# Shaping a minibinder against a putative aconitase subunit

A tryptophan, with its broad indole ring, stood out from a helix of putative aconitase subunit 2 from Bacillales. A 65-residue, three-helix minibinder was set against this site and altered one or two swaps at a time. All complexes described here were computer models, and every binding outcome was predicted from them, not measured.

Target, possibly one domain of the protein: MNKIKNVIPIQKAFGDPITSDVVVLTGGFSPRYHLNRVTGEFSVEGHPIDGQKVSGKILVCDYARGGIAAGWALNMLKDKGFAPSALVFMKANPVMVQGAIFADIPIAEGFDEAYFELLKQSTRITLDAEKKQIIIES

Starting binder: MEDFDKEEIYDLLFEAEEAEDSEEYLEKFEEAIEDEVPEKFPKNPEKAKEILEKLYKKFYKFFKQ

Predicted starting complex, target first:
């Protein structure tokens, strides 16, 4: 029983497959507002995940926030080595999608909200854009 | 994007900034590639178009899933 992995279907995805530690954010995500652009850490004073490293991890979020400048912020973070390794949203927006794809950051959209608690309990996941699924590794 | 600043290429994506959904985004981006590349990238418009069309195909693959 303890070797059975949960598989989470997703509606849309693009990018190379990636396995990494996961950080889960409830609510909206904007790379301009929520990330420290020098450290790659989540940076909202008083927030439960404030200070957590997001750089190099898969960030799972409720929805995408921000316009074209948020997409460009992803590119600047990527150039400095501070970007998330992948972005997973229940609901993205076109600007976030184009920004992630332009920055060569894997992105996915459309997992059922029932999986949010499972993802919060997870430590490592695989995003498989070809199969449009998330695999809970641990 | 060897021959171009990433920001110059990204600036063309501003032409689709006002799109309300993915289908409008794709339409506006395609129009910008056809209409604006010769003026914005006069030294090597064919290469710029190639880069932008590769990006368009990636956006299309995501949005049309």
């Amino acid at each position: 029983m303890n070797k059975i992995k949960n598989v989470i279907p997703i509606q849309k995805a693009f990018g190379d497959p990636i396995t990494s530690d996961v950080v889960v954010l409830t609510g909206g995500f904007s790379p301009r507002y929520h990330l420290n652009r020098v450290t790659g850490e989540f940076s909202v004073e008083g927030h439960p995940i404030d200070g957590q490293k997001v750089s190099g991890k898969i960030l799972v979020c409720d929805y995408a926030r921000g316009g074209i400048a948020a997409g460009w912020a992803l590119n600047m973070l990527k150039d400095k080595g501070f970007a998330p390794s992948a972005l997973v949203f229940m609901k993205a927006n076109p600007v976030m999608v184009q920004g992630a794809i332009f920055a060569d950051i894997p992105i996915a959209e459309g997992f059922d909200e029932a999986y949010f608690e499972l993802l919060k309990q997870s430590t490592r996941i695989t995003l498989d854009a070809e199969k449009k699924q998330i695999i809970i590794e641990s | 994007m060897e021959d171009f600043d990433k920001e110059e290429i990204y600036d063309l994506l501003f032409e689709a900034e006002e799109a309300e959904d993915s289908e409008e985004y794709l339409e506006k981006f395609e129009e910008a590639i056809e209409d604006e590349v010769p003026e914005k990238f006069p030294k090597n418009p064919e290469k710029a178009k190639e880069i932008l069309e590769k990006l368009y195909k990636k956006f299309y693959k995501f949005f049309k899933q």

The binder's first helix lay against the target's helical residues I68, W72 and F102. Its third helix ran past the target's Q98, I101 and V97 to a strand carrying K12, A13 and F14, while Y25 of its second helix met the target's P94 and Q98. Both chains had a phenylalanine at position 14, and every swap below was in the binder. Each mutant was compared with the current lead, initially the starting design.

## Y10->M and F14->V

Y10->M with F14->V, both in the first helix, left computed binding about level. Y10 had hydrogen-bonded to the target's Q98 and the backbone of I68 and W72. Methionine gave up those bonds but still lay against the target's G71, W72 and F102, while valine lost binder F14's contact with target I68. The contacts did not explain why these losses were tolerated. Neither swap was kept.

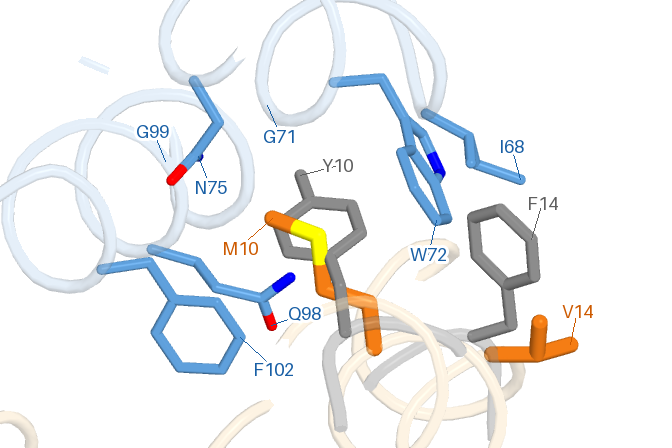
Y10->M and F14->V near target I68, G71, W72, Q98 and F102, with old side chains in gray, new ones in orange and target residues in blue. Each close-up shows one of several predicted models, with close polar atoms joined by dashes; some don't hold up in repeat predictions, and the text doesn't count them.

## E17->Q and D21->N

The loop swaps E17->Q and D21->N made little difference to the prediction. Each replaced an acid with a neutral amide. Q17 stayed against target I68 and added a hydrogen bond to target Q98, while position 21 only grazed target P94 in either form. An exposed hydrogen bond competes with water, which may be why it brought no clear gain. The starting design remained the current lead.

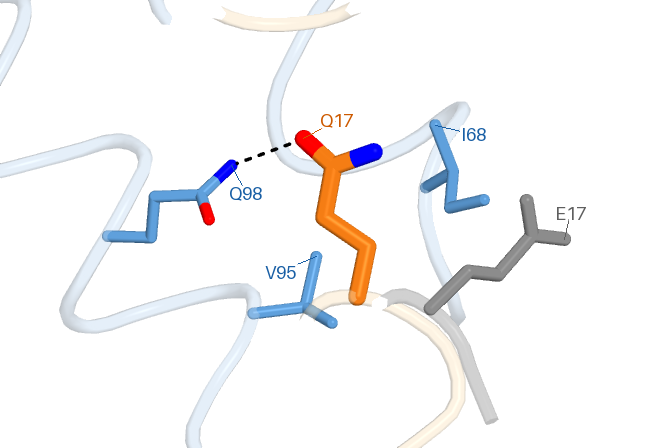
E17->Q beside target I68, V95 and Q98.

## A16->I and I51->F

With A16->I and I51->F, the mutant outperformed the starting design in silico. Loop position 16 had no lasting target contact before or after. In the third helix, F51 reached target F102, which isoleucine had not, and the binder's F14 also gained contact with target A69 and W72. Burying one aromatic ring against another was a plausible source of the gain, although neither swap was tested alone. Both were carried forward.

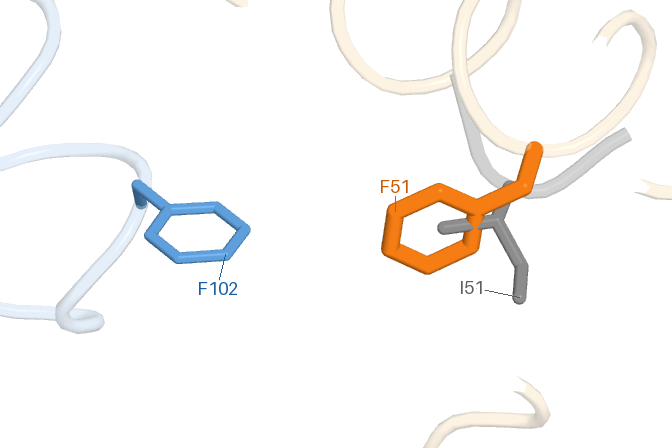
I51->F next to target F102.

## F59->I

Computed binding went up with F59->I. Phenylalanine at this third-helix position had touched target Q98 and I101; isoleucine kept only Q98, and the binder's F62 gained contact with target E109. A smaller hydrophobic side chain may have let the helix settle more comfortably against the target. This mutant became the current lead.

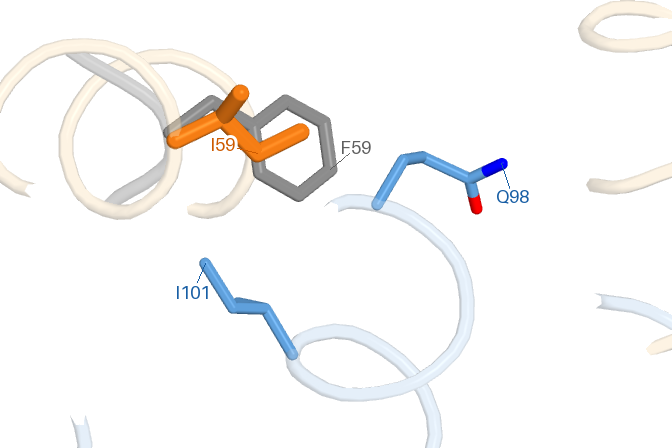
F59->I beside target Q98 and I101.

## F14->T and F62->L

The mutant carrying F14->T and F62->L came out far behind in the prediction. Threonine touched target I68 but lost A69 and W72. Near the end of the third helix, L62 retained the target's K12, A13, F14 and V97 but no longer reached I107 or E109. Since valine at binder position 14 had been tolerated in an earlier pairing, suspicion fell on the loss of the F62 ring, without proof. Both swaps were dropped.

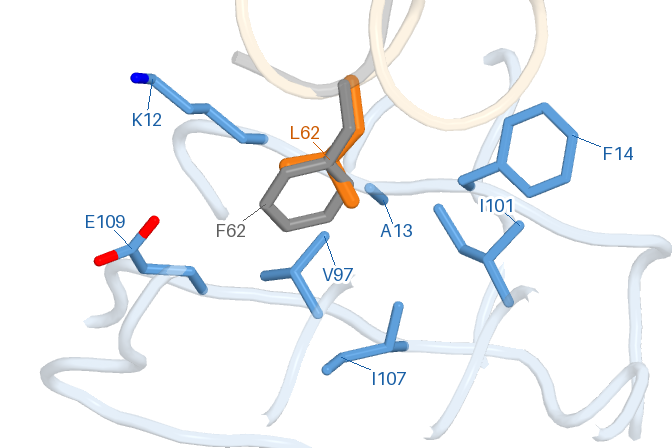
F62->L among target K12, A13, F14, V97, I107 and E109.

## Y10->F and F63->L

Y10->F with F63->L underperformed the current lead in silico. Without its hydroxyl, the ring at position 10 still packed against the target's I68, G71, W72 and F102 but lost the hydrogen bond to Q98. L63, ending the third helix, kept contact with target P94 and V97 and a backbone hydrogen bond to K12. Either the missing hydroxyl or leucine's smaller surface could have been responsible, and neither swap was retained.

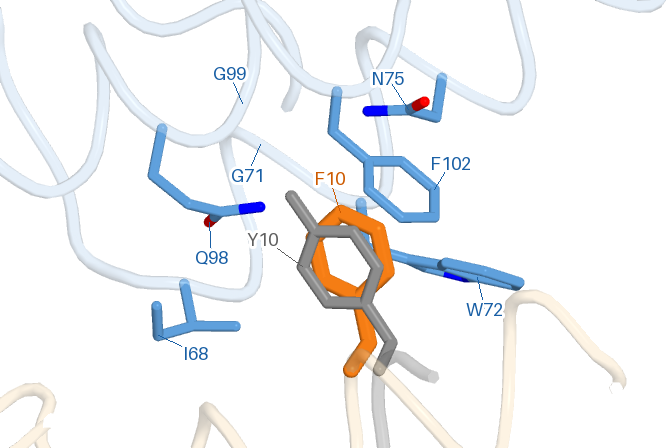
Y10->F among target I68, G71, W72, N75, Q98 and F102.

## I59->T

I59->T made the binder less likely to bind, by the model. Threonine touched target Q98 as isoleucine had, while the binder's Y10 traded its hydrogen bond to Q98 for bonds to target N75 and the G71 backbone. Threonine shares isoleucine's branching but is smaller and polar, so this position probably needed more hydrophobic surface. Isoleucine stayed.

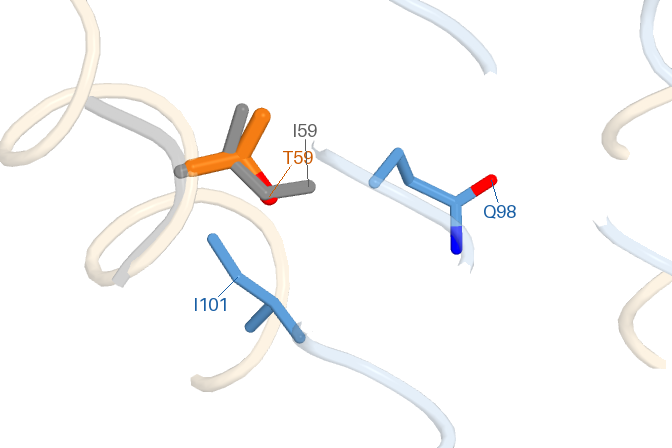
I59->T beside target Q98 and I101.

## L13->R and F63->H

Computed binding went down with L13->R and F63->H. In the first helix, L13 had brushed target I68 and Q98, and arginine brushed only I68. H63 kept the same target partners as phenylalanine, but the binder's K6 lost its salt bridge to target D79, and both K6 and E7 left target W72. More polar side chains may have fitted poorly at one or both swapped positions. The mutant was set aside.

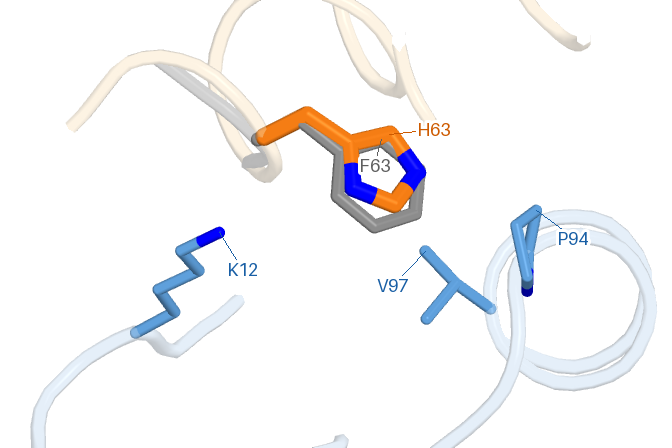
F63->H beside target K12, P94 and V97.

## F14->L and I59->L

Together, F14->L and I59->L came out behind in the prediction. L14 kept target I68 but lost A69 and W72. L59 added target V97 to its contact with Q98, while the binder's Y10 lost its hydrogen bond to Q98. Leucine and isoleucine differ only in branching, so shape may have mattered at position 59, but the lost ring at position 14 was an equally possible cause. The current lead stood.

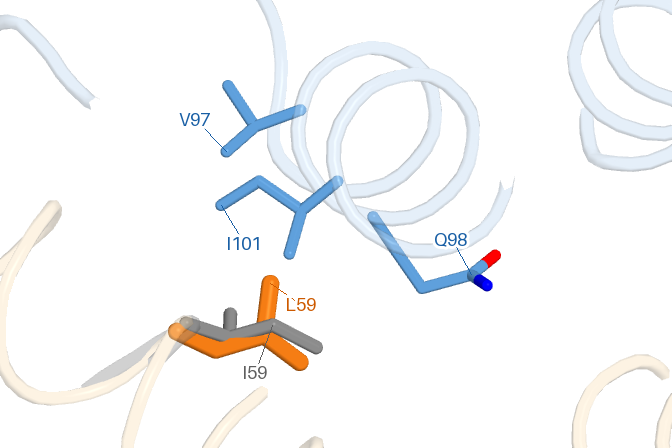
I59->L near target V97, Q98 and I101.

## S22->E and F63->Y

S22->E with F63->Y performed about as well as the current lead in silico. Position 22, in the second helix, only skimmed target P94 with either side chain. Y63 kept target P94 and V97 and packed against K12, though the backbone hydrogen bond to it was gone. The site appeared to accept a six-membered ring with or without a hydroxyl. Neither swap was adopted.

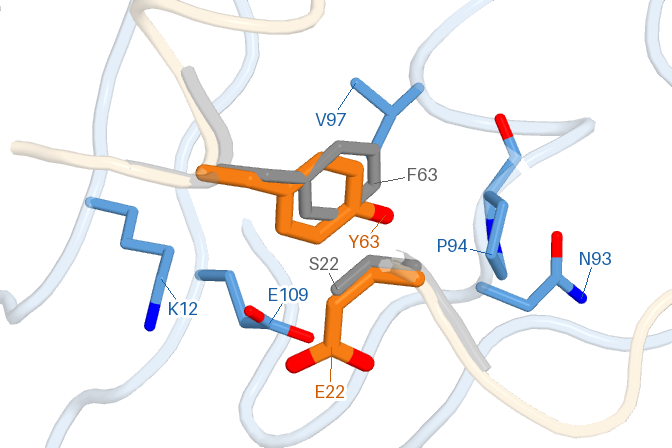
F63->Y and S22->E near target K12, N93, P94, V97 and E109.

## E39->K and P45->E

The mutant with E39->K and P45->E was more likely to bind, by the model. Neither position, in the second and third helices respectively, had steady target contact before or after. The binder's Y10 did gain hydrogen bonds to target N75 and the G71 backbone, but these had also appeared with I59->T, so they hardly explained the result. An indirect effect on the binder's fold or charge was possible. This mutant became the current lead.

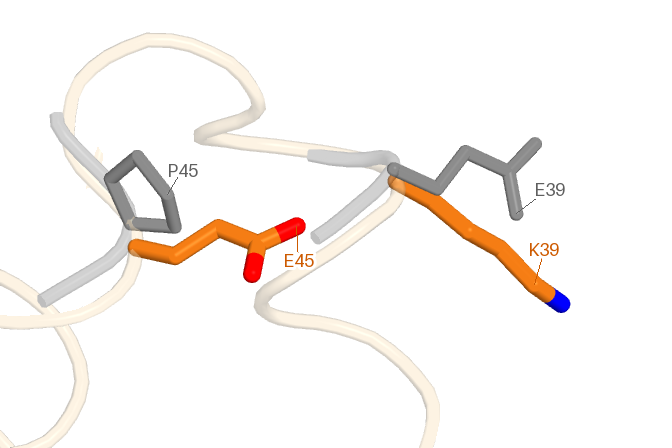
E39->K and P45->E, with no target residue close enough to be drawn.

## A19->P and F41->L

A19->P with F41->L underperformed badly in silico, and the model could not place the mutant on the target with confidence. Both original residues sat in loops, without steady target contact. Proline restricts the backbone and leucine fills less space than phenylalanine, so either might have disturbed the arrangement of the helices. Both swaps were discarded.

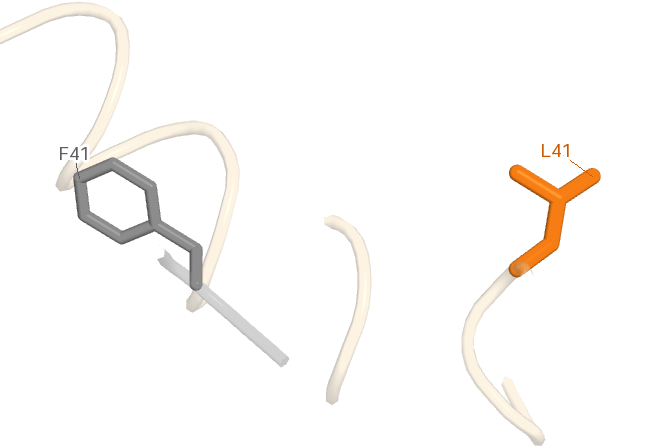
F41->L, with the mutant laid onto the earlier design's pose and no target residue close enough to be drawn.

## F14->M and K40->R

Computed binding fell with F14->M and K40->R. In the current lead, the binder's F14 lay against target I68 and A69; methionine touched I68 and W72 instead. The binder's Y10 also lost its hydrogen bonds to target G71 and N75. Position 40, in the second helix, stayed clear of the target, so the flexible replacement for the ring seemed the likelier cause. Neither swap was kept.

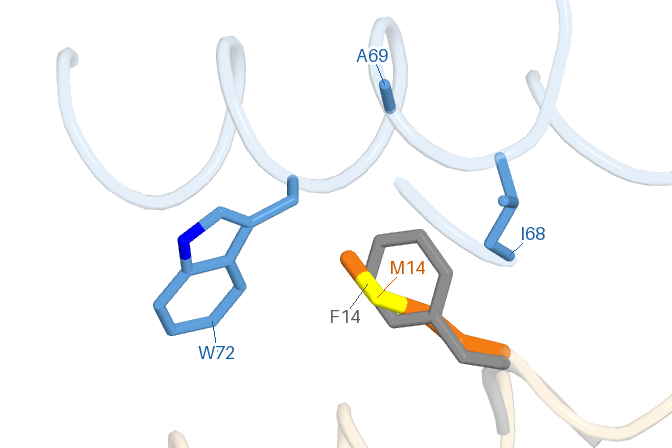
F14->M beside target I68, A69 and W72.

## M1->Y and Y25->Q

M1->Y and Y25->Q put the mutant far behind in the prediction. At the binder's N-terminus, methionine had packed on target F102, which tyrosine merely grazed. Q25 formed hydrogen bonds to target Q98 and the P94 backbone, but removed the ring that had rested against both. The new polar bonds apparently did not repay the nonpolar packing lost across the two swaps. The current lead was unchanged.

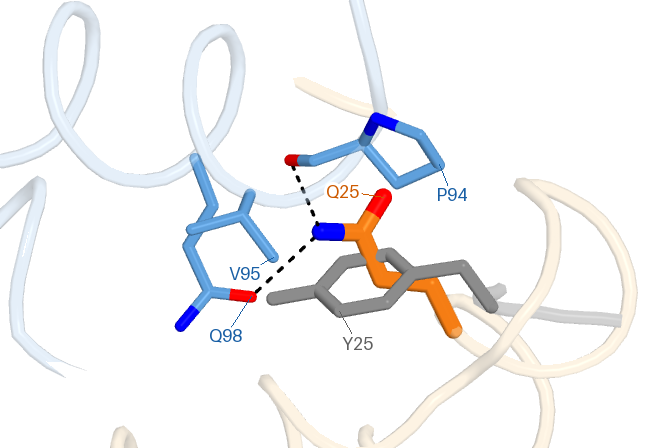
Y25->Q beside target P94, V95 and Q98.

## E7->Y and E18->H

With E7->Y and E18->H, the binder was much less likely to bind, by the model. Y7, in the first helix, kept target W72, added M76 and hydrogen-bonded to D79, while loop position 18 remained out of contact. The binder's K6, however, lost its packing against target W72 and D79. The bulky ring may have displaced its neighbor, or the loss of two negative charges may have hurt. The mutant was dropped.

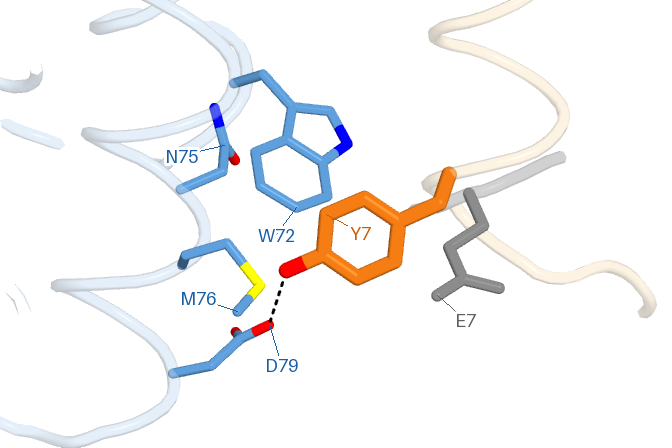
E7->Y near target W72, N75, M76 and D79.

## E7->K and F14->L

Computed binding went down sharply with E7->K and F14->L. Lysine touched target W72 as glutamate had, and L14 kept target I68 but lost A69. The binder's K6 stopped packing on target D79, and Y10 shifted its hydrogen bonds. A second positive charge beside K6 may have unsettled this helix, though leucine's share of the loss could not be separated. Neither swap went forward.

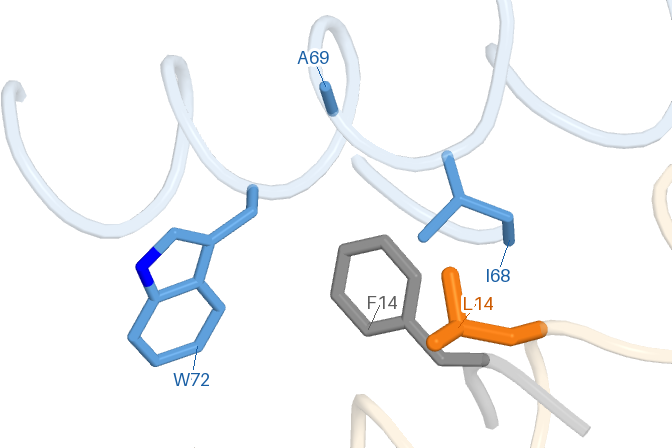
F14->L beside target I68, A69 and W72.

## I9->E and Y10->L

The first-helix pair I9->E and Y10->L underperformed by a wide margin in silico. E9 still touched target F102, placing a charge against a nonpolar ring. L10 packed on target W72, N75 and F102 but lost I68, G71 and tyrosine's hydrogen bonds. Because methionine had earlier shed the tyrosine's bonds without clear cost, the charge at position 9 or leucine's shape seemed more likely to blame. Both swaps were rejected.

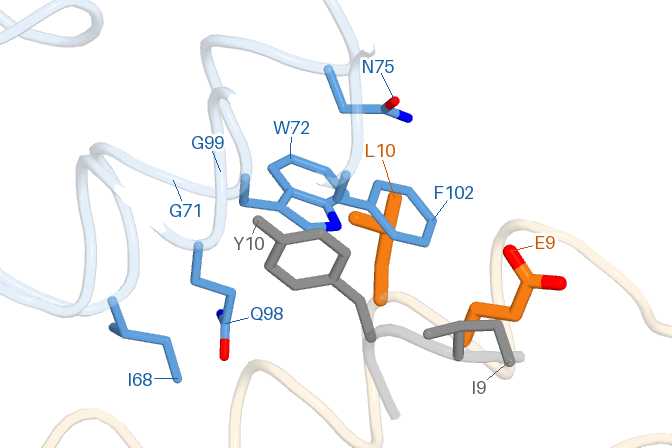
Y10->L and I9->E among target I68, G71, W72, N75, Q98 and F102.

## The resulting design

The best design carried A16->I, I51->F, F59->I, E39->K and P45->E. It came out far ahead of the starting binder in the prediction, with a confidently modeled interface.

Final binder: MEDFDKEEIYDLLFEIEEAEDSEEYLEKFEEAIEDEVPKKFPKNEEKAKEFLEKLYKKIYKFFKQ

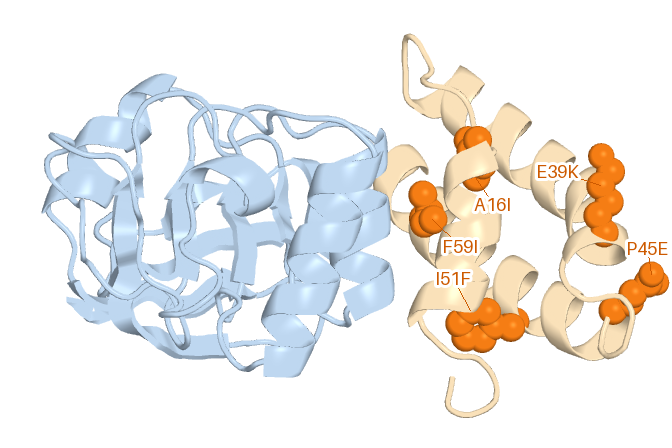
The whole final complex, with the target in pale blue, the binder in pale orange and side chains that differ from the start as orange spheres.

## What the predictions favored at this site

The predictions favored a nonpolar surround for target F102, supplied by the binder's M1, I9, F51 and L55. Along the target's W72 helix, they favored K6 paired with target D79, glutamate at position 7, and aromatic rings at 10 and 14. Y10 combined packing with hydrogen bonds to target G71, N75 and Q98, although methionine at 10 with valine at 14 was tolerated in the starting design.

Against target Q98, isoleucine at binder position 59 was preferred over both phenylalanine and threonine, the only comparisons made with single swaps. Evidence from paired swaps pointed to F62 for the patch formed by target K12, A13, F14, V97 and I107, to phenylalanine or tyrosine at 63 over target P94 and V97, and to Y25 over target P94 and Q98.

The models argued for avoiding new charges at binder positions 9 and 13, tyrosine or lysine at 7, and smaller replacements for the rings at 25, 62 and 63. Extra contacts or hydrogen bonds did not reliably raise computed binding, and swaps away from the interface could move it either way, so the binder's own fold deserved attention too.